A tyrosine near the start of a helix is the landmark of this site, with a phenylalanine one turn further along. The target is an Lrp/AsnC ligand binding domain-containing protein from Nioella, and the binder is a 79-residue miniprotein. Nothing here was measured in a lab: both the structures and the effect of each swap are computed predictions.

Target sequence: MMQTVFVQIRCKPGTTYDVAFAIVLKEIHAELYSTSGEYDLLVKLIIPKGDDIGRYINDAFRDVDGIERTLTTLTFKAF

Starting binder: NNDPGFSPKDRKILVRLIRRIFRLAKKLNKAGDPDEEDVDLLFKLLEELRKFRRYLRKKYGPFEVRVSKKGNIIIRKIN

In silico complex, binder last:
């Protein structure tokens, strides 16, 4: 069974599209969006239930250069 | 040897697509006010890359792709 997690990414200046490219190359995402506001990218992740979500995310993004900050939003139930 | 064994044709298509994305990402990162059509094109090319990698994975098995800051492309089989 799978669960949905969203990660907002704030990128270092001048790196947003390199970060997006790296995410696609690693095949991390189910969906990827550019966004307005404090964050630059929104990533939808589909993670197996039972996995350590924090570790999954840390491992997925560890070697992606240009990330300044992330904000993870767990989901529990879709309406 | 970590070569995934792509045909010359398949390797050429993958490399050309990656190079096009790399150059466009660099252009967009430099722009203070990136052109919306160029951003749309980048995301279309990223989706094309995702689809082509799925085709390659089905044909040749799992592999990873990395692109250096200078644009050097490394393709490795995953065992």
């Amino acid at each position: 069974m799978m669960q949905t997690v969203f990660v907002q990414i704030r990128c270092k200046p001048g790196t947003t599209y390199d970060v997006a490219f790296a995410i696609v190359l690693k095949e991390i995402h189910a969906e990827l969006y550019s966004t307005s506001g404090e964050y630059d990218l929104l990533v939808k992740l589909i993670i197996p239930k039972g996995d350590d979500i924090g570790r999954y995310i840390n491992d997925a993004f560890r070697d992606v250069d240009g990330i300044e900050r992330t904000l993870t939003t767990l989901t529990f139930k879709a309406f | 040897n970590n070569d995934p064994g792509f045909s010359p044709k398949d390797r050429k298509i993958l490399v050309r697509l990656i190079r096009r994305i790399f150059r466009l990402a660099k252009k967009l990162n430099k722009a203070g006010d990136p052109d919306e059509e160029d951003v749309d094109l980048l995301f279309k090319l990223l989706e094309e890359l995702r689809k082509f990698r799925r085709y390659l994975r089905k044909k040749y098995g799992p592999f990873e792709v990395r692109v250096s800051k200078k644009g050097n492309i490394i393709i490795r089989k995953i065992n």

The binder's first two helices and a strand meet the target helix carrying Y17, F21, V24 and L25. Each step modifies the reference, meaning the best design so far.

## Step 1: L28M

L28M, in helix 1, leaves predicted binding about the same. Methionine lies against target Y17 as leucine does, so either hydrophobic side chain seems to serve. The reference keeps leucine.

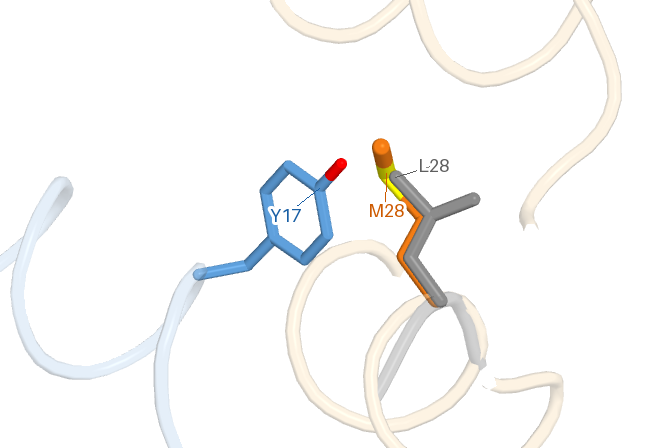
L28M beside target Y17, with the old side chain gray, the new one orange and the target blue. Dashes in these pictures mark polar contacts in a single prediction; a bond that most other predictions lack is treated as absent in the text.

## Step 2: I21W, V39S, R57V

With I21W in helix 1 and V39S and R57V in helix 2, predicted affinity falls sharply. The original residues touch target F21, Y17 and E27, respectively. The variant cannot be placed reliably on the target, so its contacts are unknown and no single swap can be blamed.

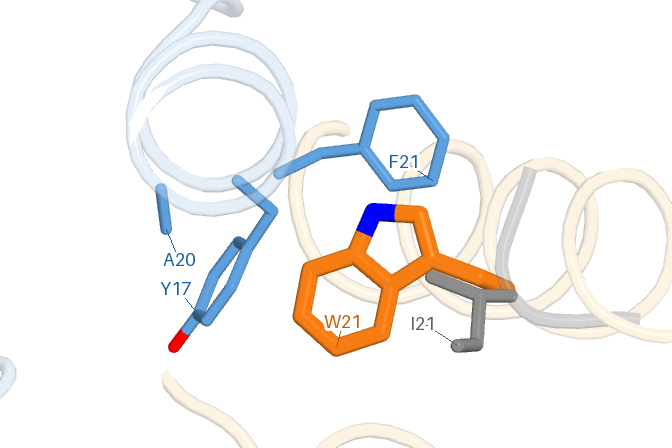
I21W with target Y17, A20 and F21.

## Step 3: R53L

R53L, in helix 2, makes predicted binding stronger. Arginine forms a salt bridge with target E27 and a hydrogen bond to the target's L25 backbone. Leucine simply rests against both residues, while binder L49 gains contact with target F21, V24 and L25. A broader hydrophobic patch probably outweighs the lost polar bonds. This becomes the reference.

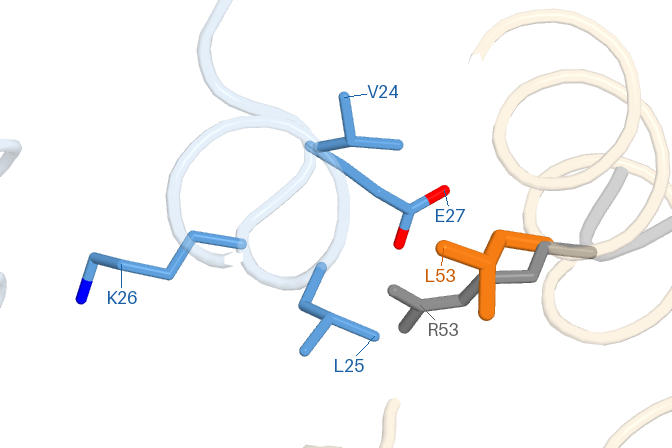
R53L with target V24, L25 and E27.

## Step 4: N29Y

Predicted binding is weaker with N29Y, in helix 1. Asparagine nestles against target G14, T15 and Y17, hydrogen bonding to D18 and the backbone of T16 and Y17. Tyrosine retains only the G14 contact. The first turn of a helix exposes backbone NH groups, and tyrosine is probably too bulky to pair with them here.

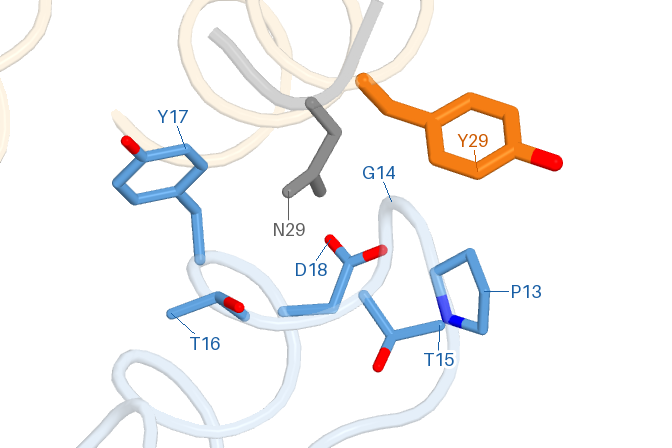
N29Y with the target stretch from P13 to D18.

## Step 5: L28M, R57Y

Pairing L28M with R57Y lowers predicted affinity. M28 still meets target Y17, but Y57 only grazes target E27, where arginine makes a salt bridge. Since L28M was neutral in step 1, the lost charge pair is the likelier cause.

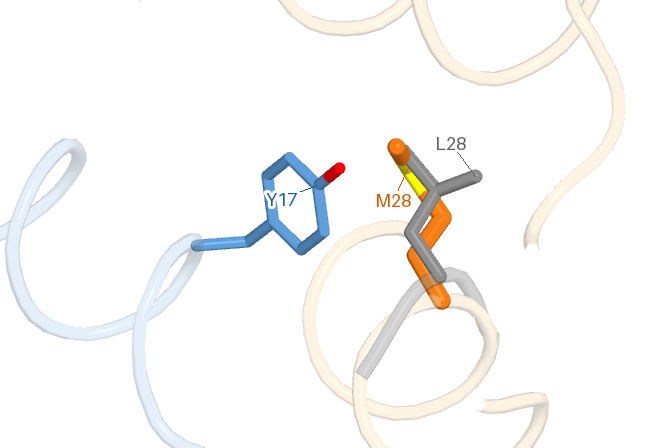
L28M next to target Y17.

## Step 6: I13R, N29D, E36P

Together, I13R, N29D and E36P leave predicted affinity essentially unchanged. Binder positions 13 (helix 1) and 36 (helix 2) make no lasting target contact. Aspartate, similar in size to asparagine, bonds to the backbone of target T16, Y17 and D18, which may offset repulsion from the D18 side chain. None of these swaps is kept.

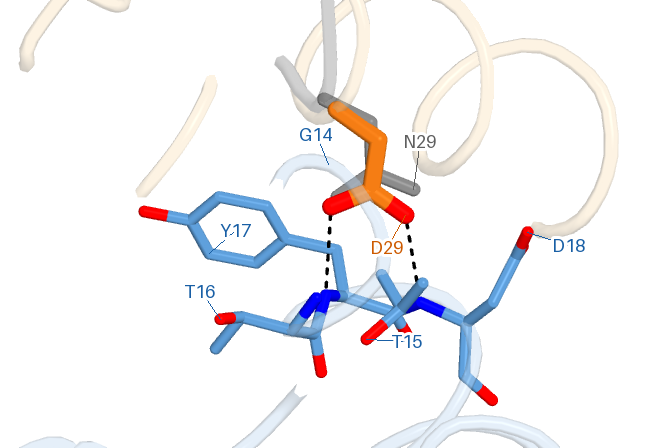
N29D with target G14 through D18.

## Step 7: L28F, N29E

L28F with N29E makes predicted binding much weaker. F28 stays against target Y17, but E29 loses asparagine's hydrogen bonds and brings negative charge near target D18. One carbon longer than aspartate, glutamate may suffer the repulsion without fitting the backbone, though L28F could also contribute.

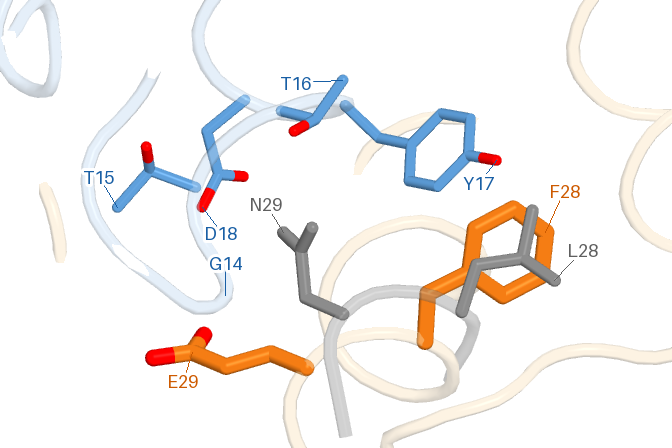
N29E and L28F with target G14 through D18.

## Step 8: F22M

F22M, in helix 1, has little effect on predicted binding. Methionine takes over the contact with target F21, suggesting that an aromatic ring is optional here. The reference retains phenylalanine.

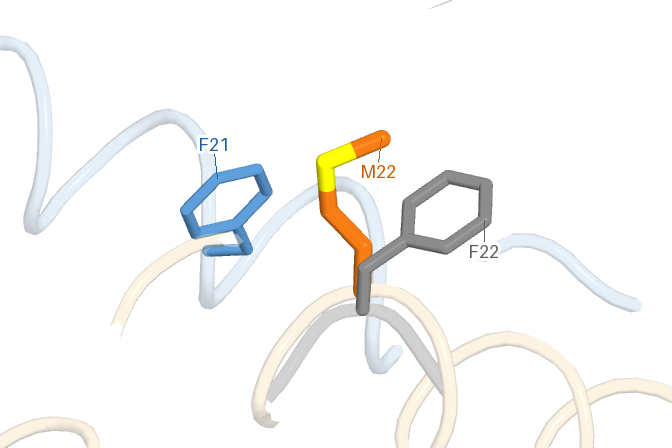
F22M beside target F21.

## Step 9: I21M

Predicted affinity falls steeply with I21M alone. Both side chains touch target F21, so the contacts do not explain the drop. Perhaps the stiffer, branched isoleucine fits this spot in a way that methionine cannot.

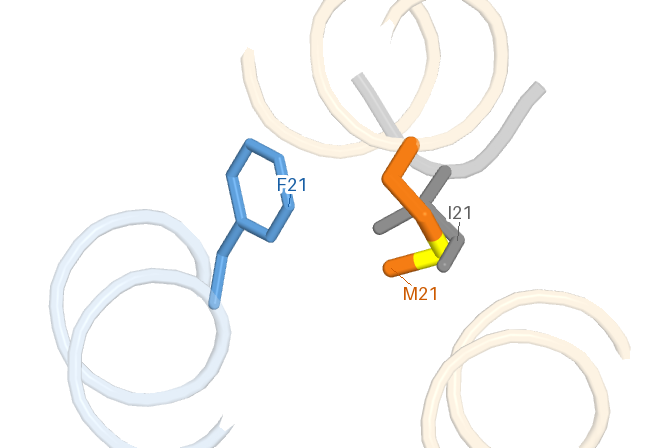
I21M beside target F21.

## Step 10: N29Y, L46F, L53N

Combining N29Y, L46F and L53N gives far weaker predicted binding. Y29 again loses the backbone bonds, while F46, in helix 2, keeps leucine's contacts with target A20, F21 and V24. N53 hydrogen bonds to target E27 but leaves L25, and binder L49 loses target F21 and L25. Damage at both ends of the site plausibly adds up.

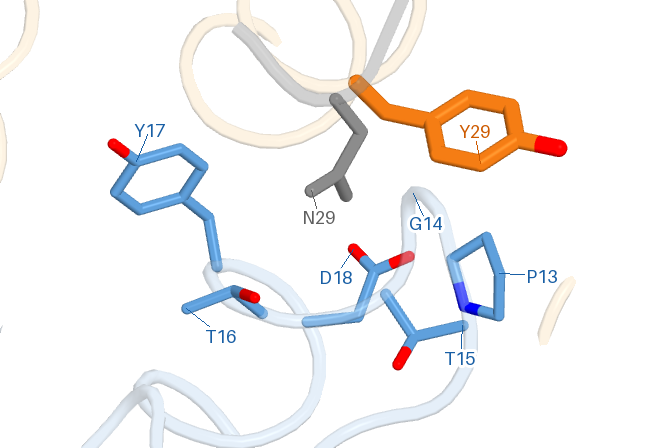
N29Y alongside target P13 through D18.

## Step 11: K30A, L42F

With K30A and L42F, predicted affinity rises. Binder position 30, in helix 1, has no stable target contact either way. In helix 2, F42 keeps leucine's contact with target Y17 and also reaches A20. The ring probably fills space beside that small alanine, although neither swap is tested alone. Both enter the reference.

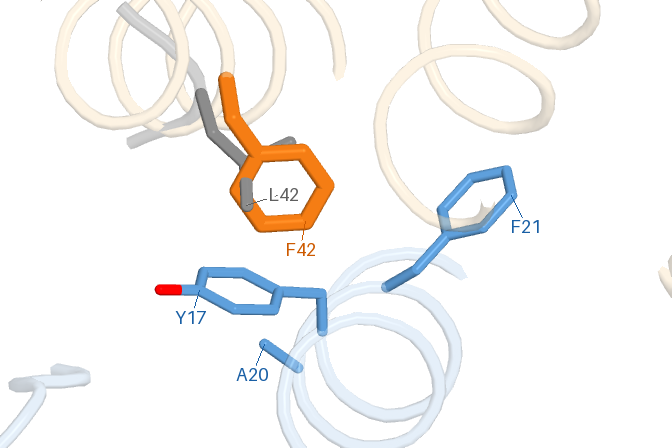
L42F with target Y17, A20 and F21.

## Step 12: F42W, R50W

F42W and R50W, both in helix 2, weaken predicted binding greatly. W42 still touches target Y17 and A20. W50 stays against target H29 but loses arginine's bond to the target's A30 backbone, and binder N29 loses its bond to target T16. Two large rings may crowd the interface.

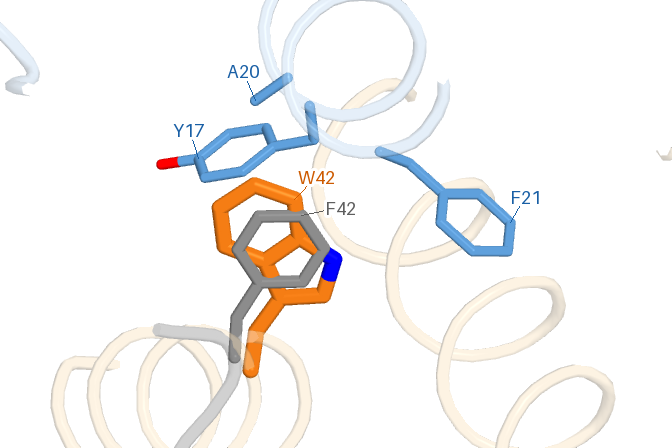
F42W with target Y17, A20 and F21.

## Step 13: I18L, L49A, R66K

Predicted affinity drops with I18L, L49A and R66K. In helix 1, L18 preserves the contacts with target F21 and L25. In helix 2, A49 no longer reaches target F21, V24 or L25, and on the strand K66 loses a salt bridge to target D63. Either loss could matter.

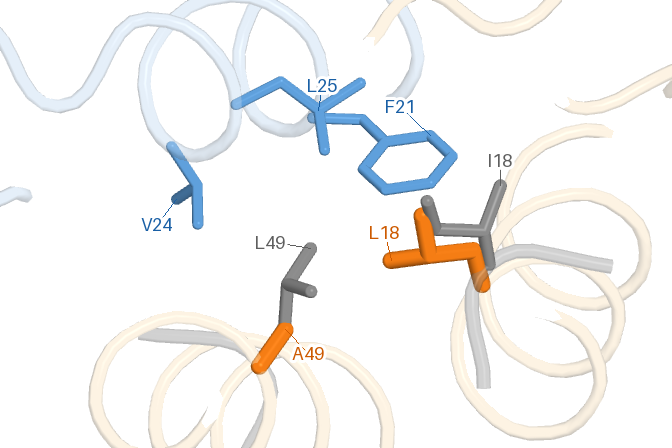
I18L and L49A with target F21, V24 and L25.

## Step 14: V39F, F42L

V39F plus F42L yields weaker predicted binding. F39 makes fuller contact with target Y17 than valine does, but binder positions 42 and 46 both lose target A20. A ring at 39 apparently cannot replace the one at 42.

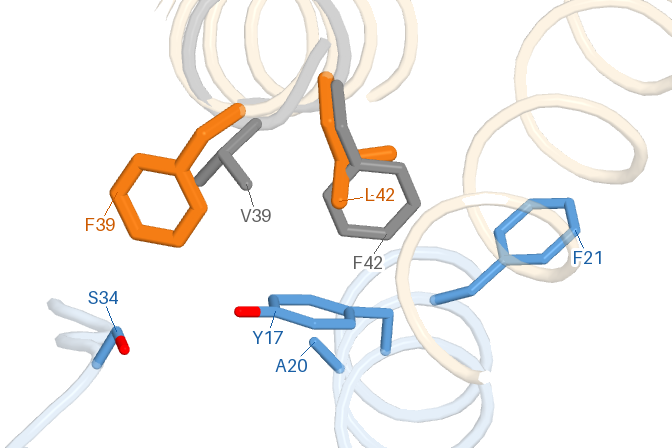
F42L and V39F with target Y17, A20, F21 and S34.

## Step 15: F22N, L49K

F22N and L49K bring a large fall in predicted affinity. N22 only brushes target F21 and D18, and K49 keeps target F21 and L25 but loses V24. New salt bridges elsewhere do not compensate, probably because polar groups are costly to place against this hydrophobic surface.

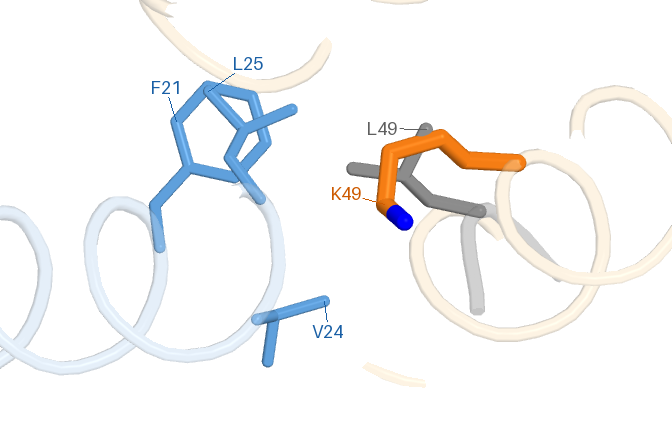
L49K with target F21, V24 and L25.

## Step 16: L28F, F42V, K69I

Predicted binding is much weaker with L28F, F42V and K69I. F28 and V42 both touch target Y17, but valine falls short of A20. Binder loop residue 69 loses a marginal contact with target D65. As in step 7, binder A25 parts from target Y17, so F28 may be crowding its neighbours.

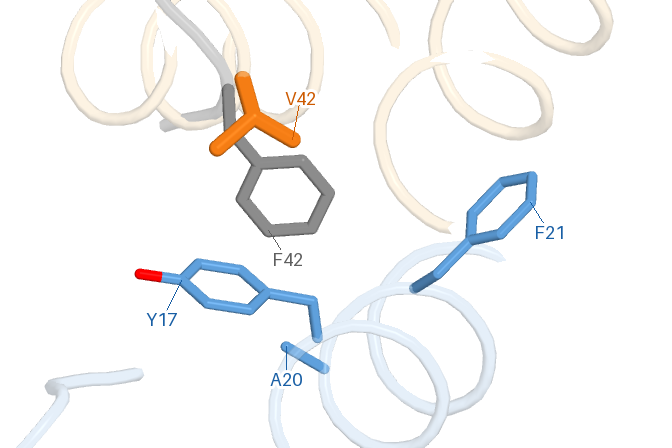
F42V with target Y17, A20 and F21.

## Step 17: N29D, R50T, K59E

N29D, R50T and K59E together strengthen predicted binding. D29 bonds to the backbone of target T16, Y17 and D18. T50 trades arginine's bond to the target's A30 backbone for one to H29, while position 59, in helix 2, remains off the interface. N29D was part of a neutral set in step 6, making R50T a plausible but unproven contributor. All three are carried forward.

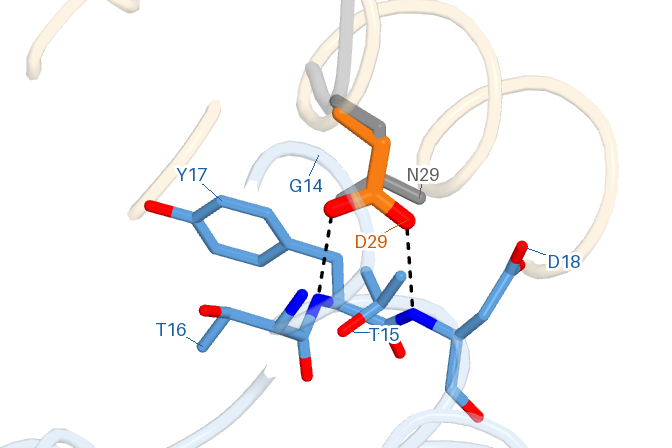
N29D alongside target G14 through D18.

## Step 18: I18W, D29T, L46W

With I18W, D29T and L46W, predicted affinity falls heavily. In the reference, I18 touches target L25, D29 holds the target backbone, and L46 covers target A20, F21 and V24. No dependable model of the new complex emerges, so crowding by the tryptophans is only a guess.

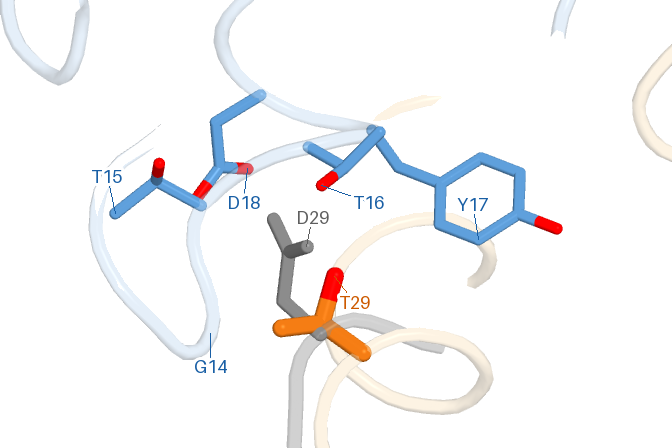
D29T with target G14 through D18.

## Step 19: F22I, L46I

F22I with L46I leaves predicted binding far weaker. I22 still meets target F21, and I46 keeps F21 and V24 but loses A20. Binder F42 also loses target A20, and binder V39 and F43 lose target Y17. Branching nearer the backbone may change how the helices sit, though the two swaps cannot be separated.

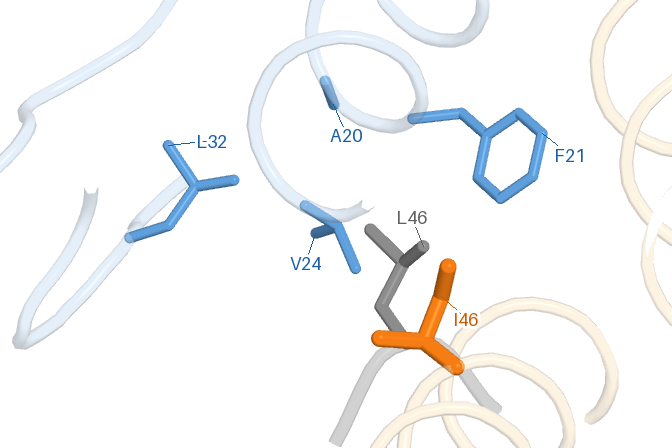
L46I with target A20, F21, V24 and L32.

## What this target wants

The best design is the reference from step 17. It carries N29D, K30A, L42F, R50T, R53L and K59E, and its predicted binding is much stronger than that of the starting binder.

Final binder: NNDPGFSPKDRKILVRLIRRIFRLAKKLDAAGDPDEEDVDLFFKLLEELTKFLRYLRKEYGPFEVRVSKKGNIIIRKIN

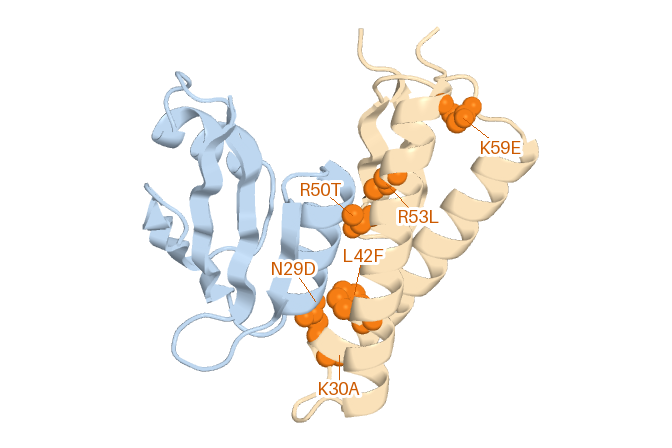
The final complex, with the target pale blue, the binder pale orange and side chains that differ from the start as orange spheres.

The predictions favor a closely fitted hydrophobic face over target Y17, A20, F21, V24 and L25. On the binder, that means isoleucine at 21, phenylalanine at 42 and leucines at 46, 49 and 53, with methionine tolerated in place of F22 or L28. Polar contacts flank this face: asparagine or aspartate at 29 meets the backbone where the target helix begins, while T50 and R57 pair with target H29 and E27.

The predictions argue most directly against methionine at binder position 21 and tyrosine at 29. Combined swaps also suggest avoiding glutamate at 29, phenylalanine at 28, small or charged residues at 49, tryptophans in the interface and loss of the R57 salt bridge. Hydrophobicity alone appears insufficient, since even a conservative change of shape can sharply lower predicted affinity.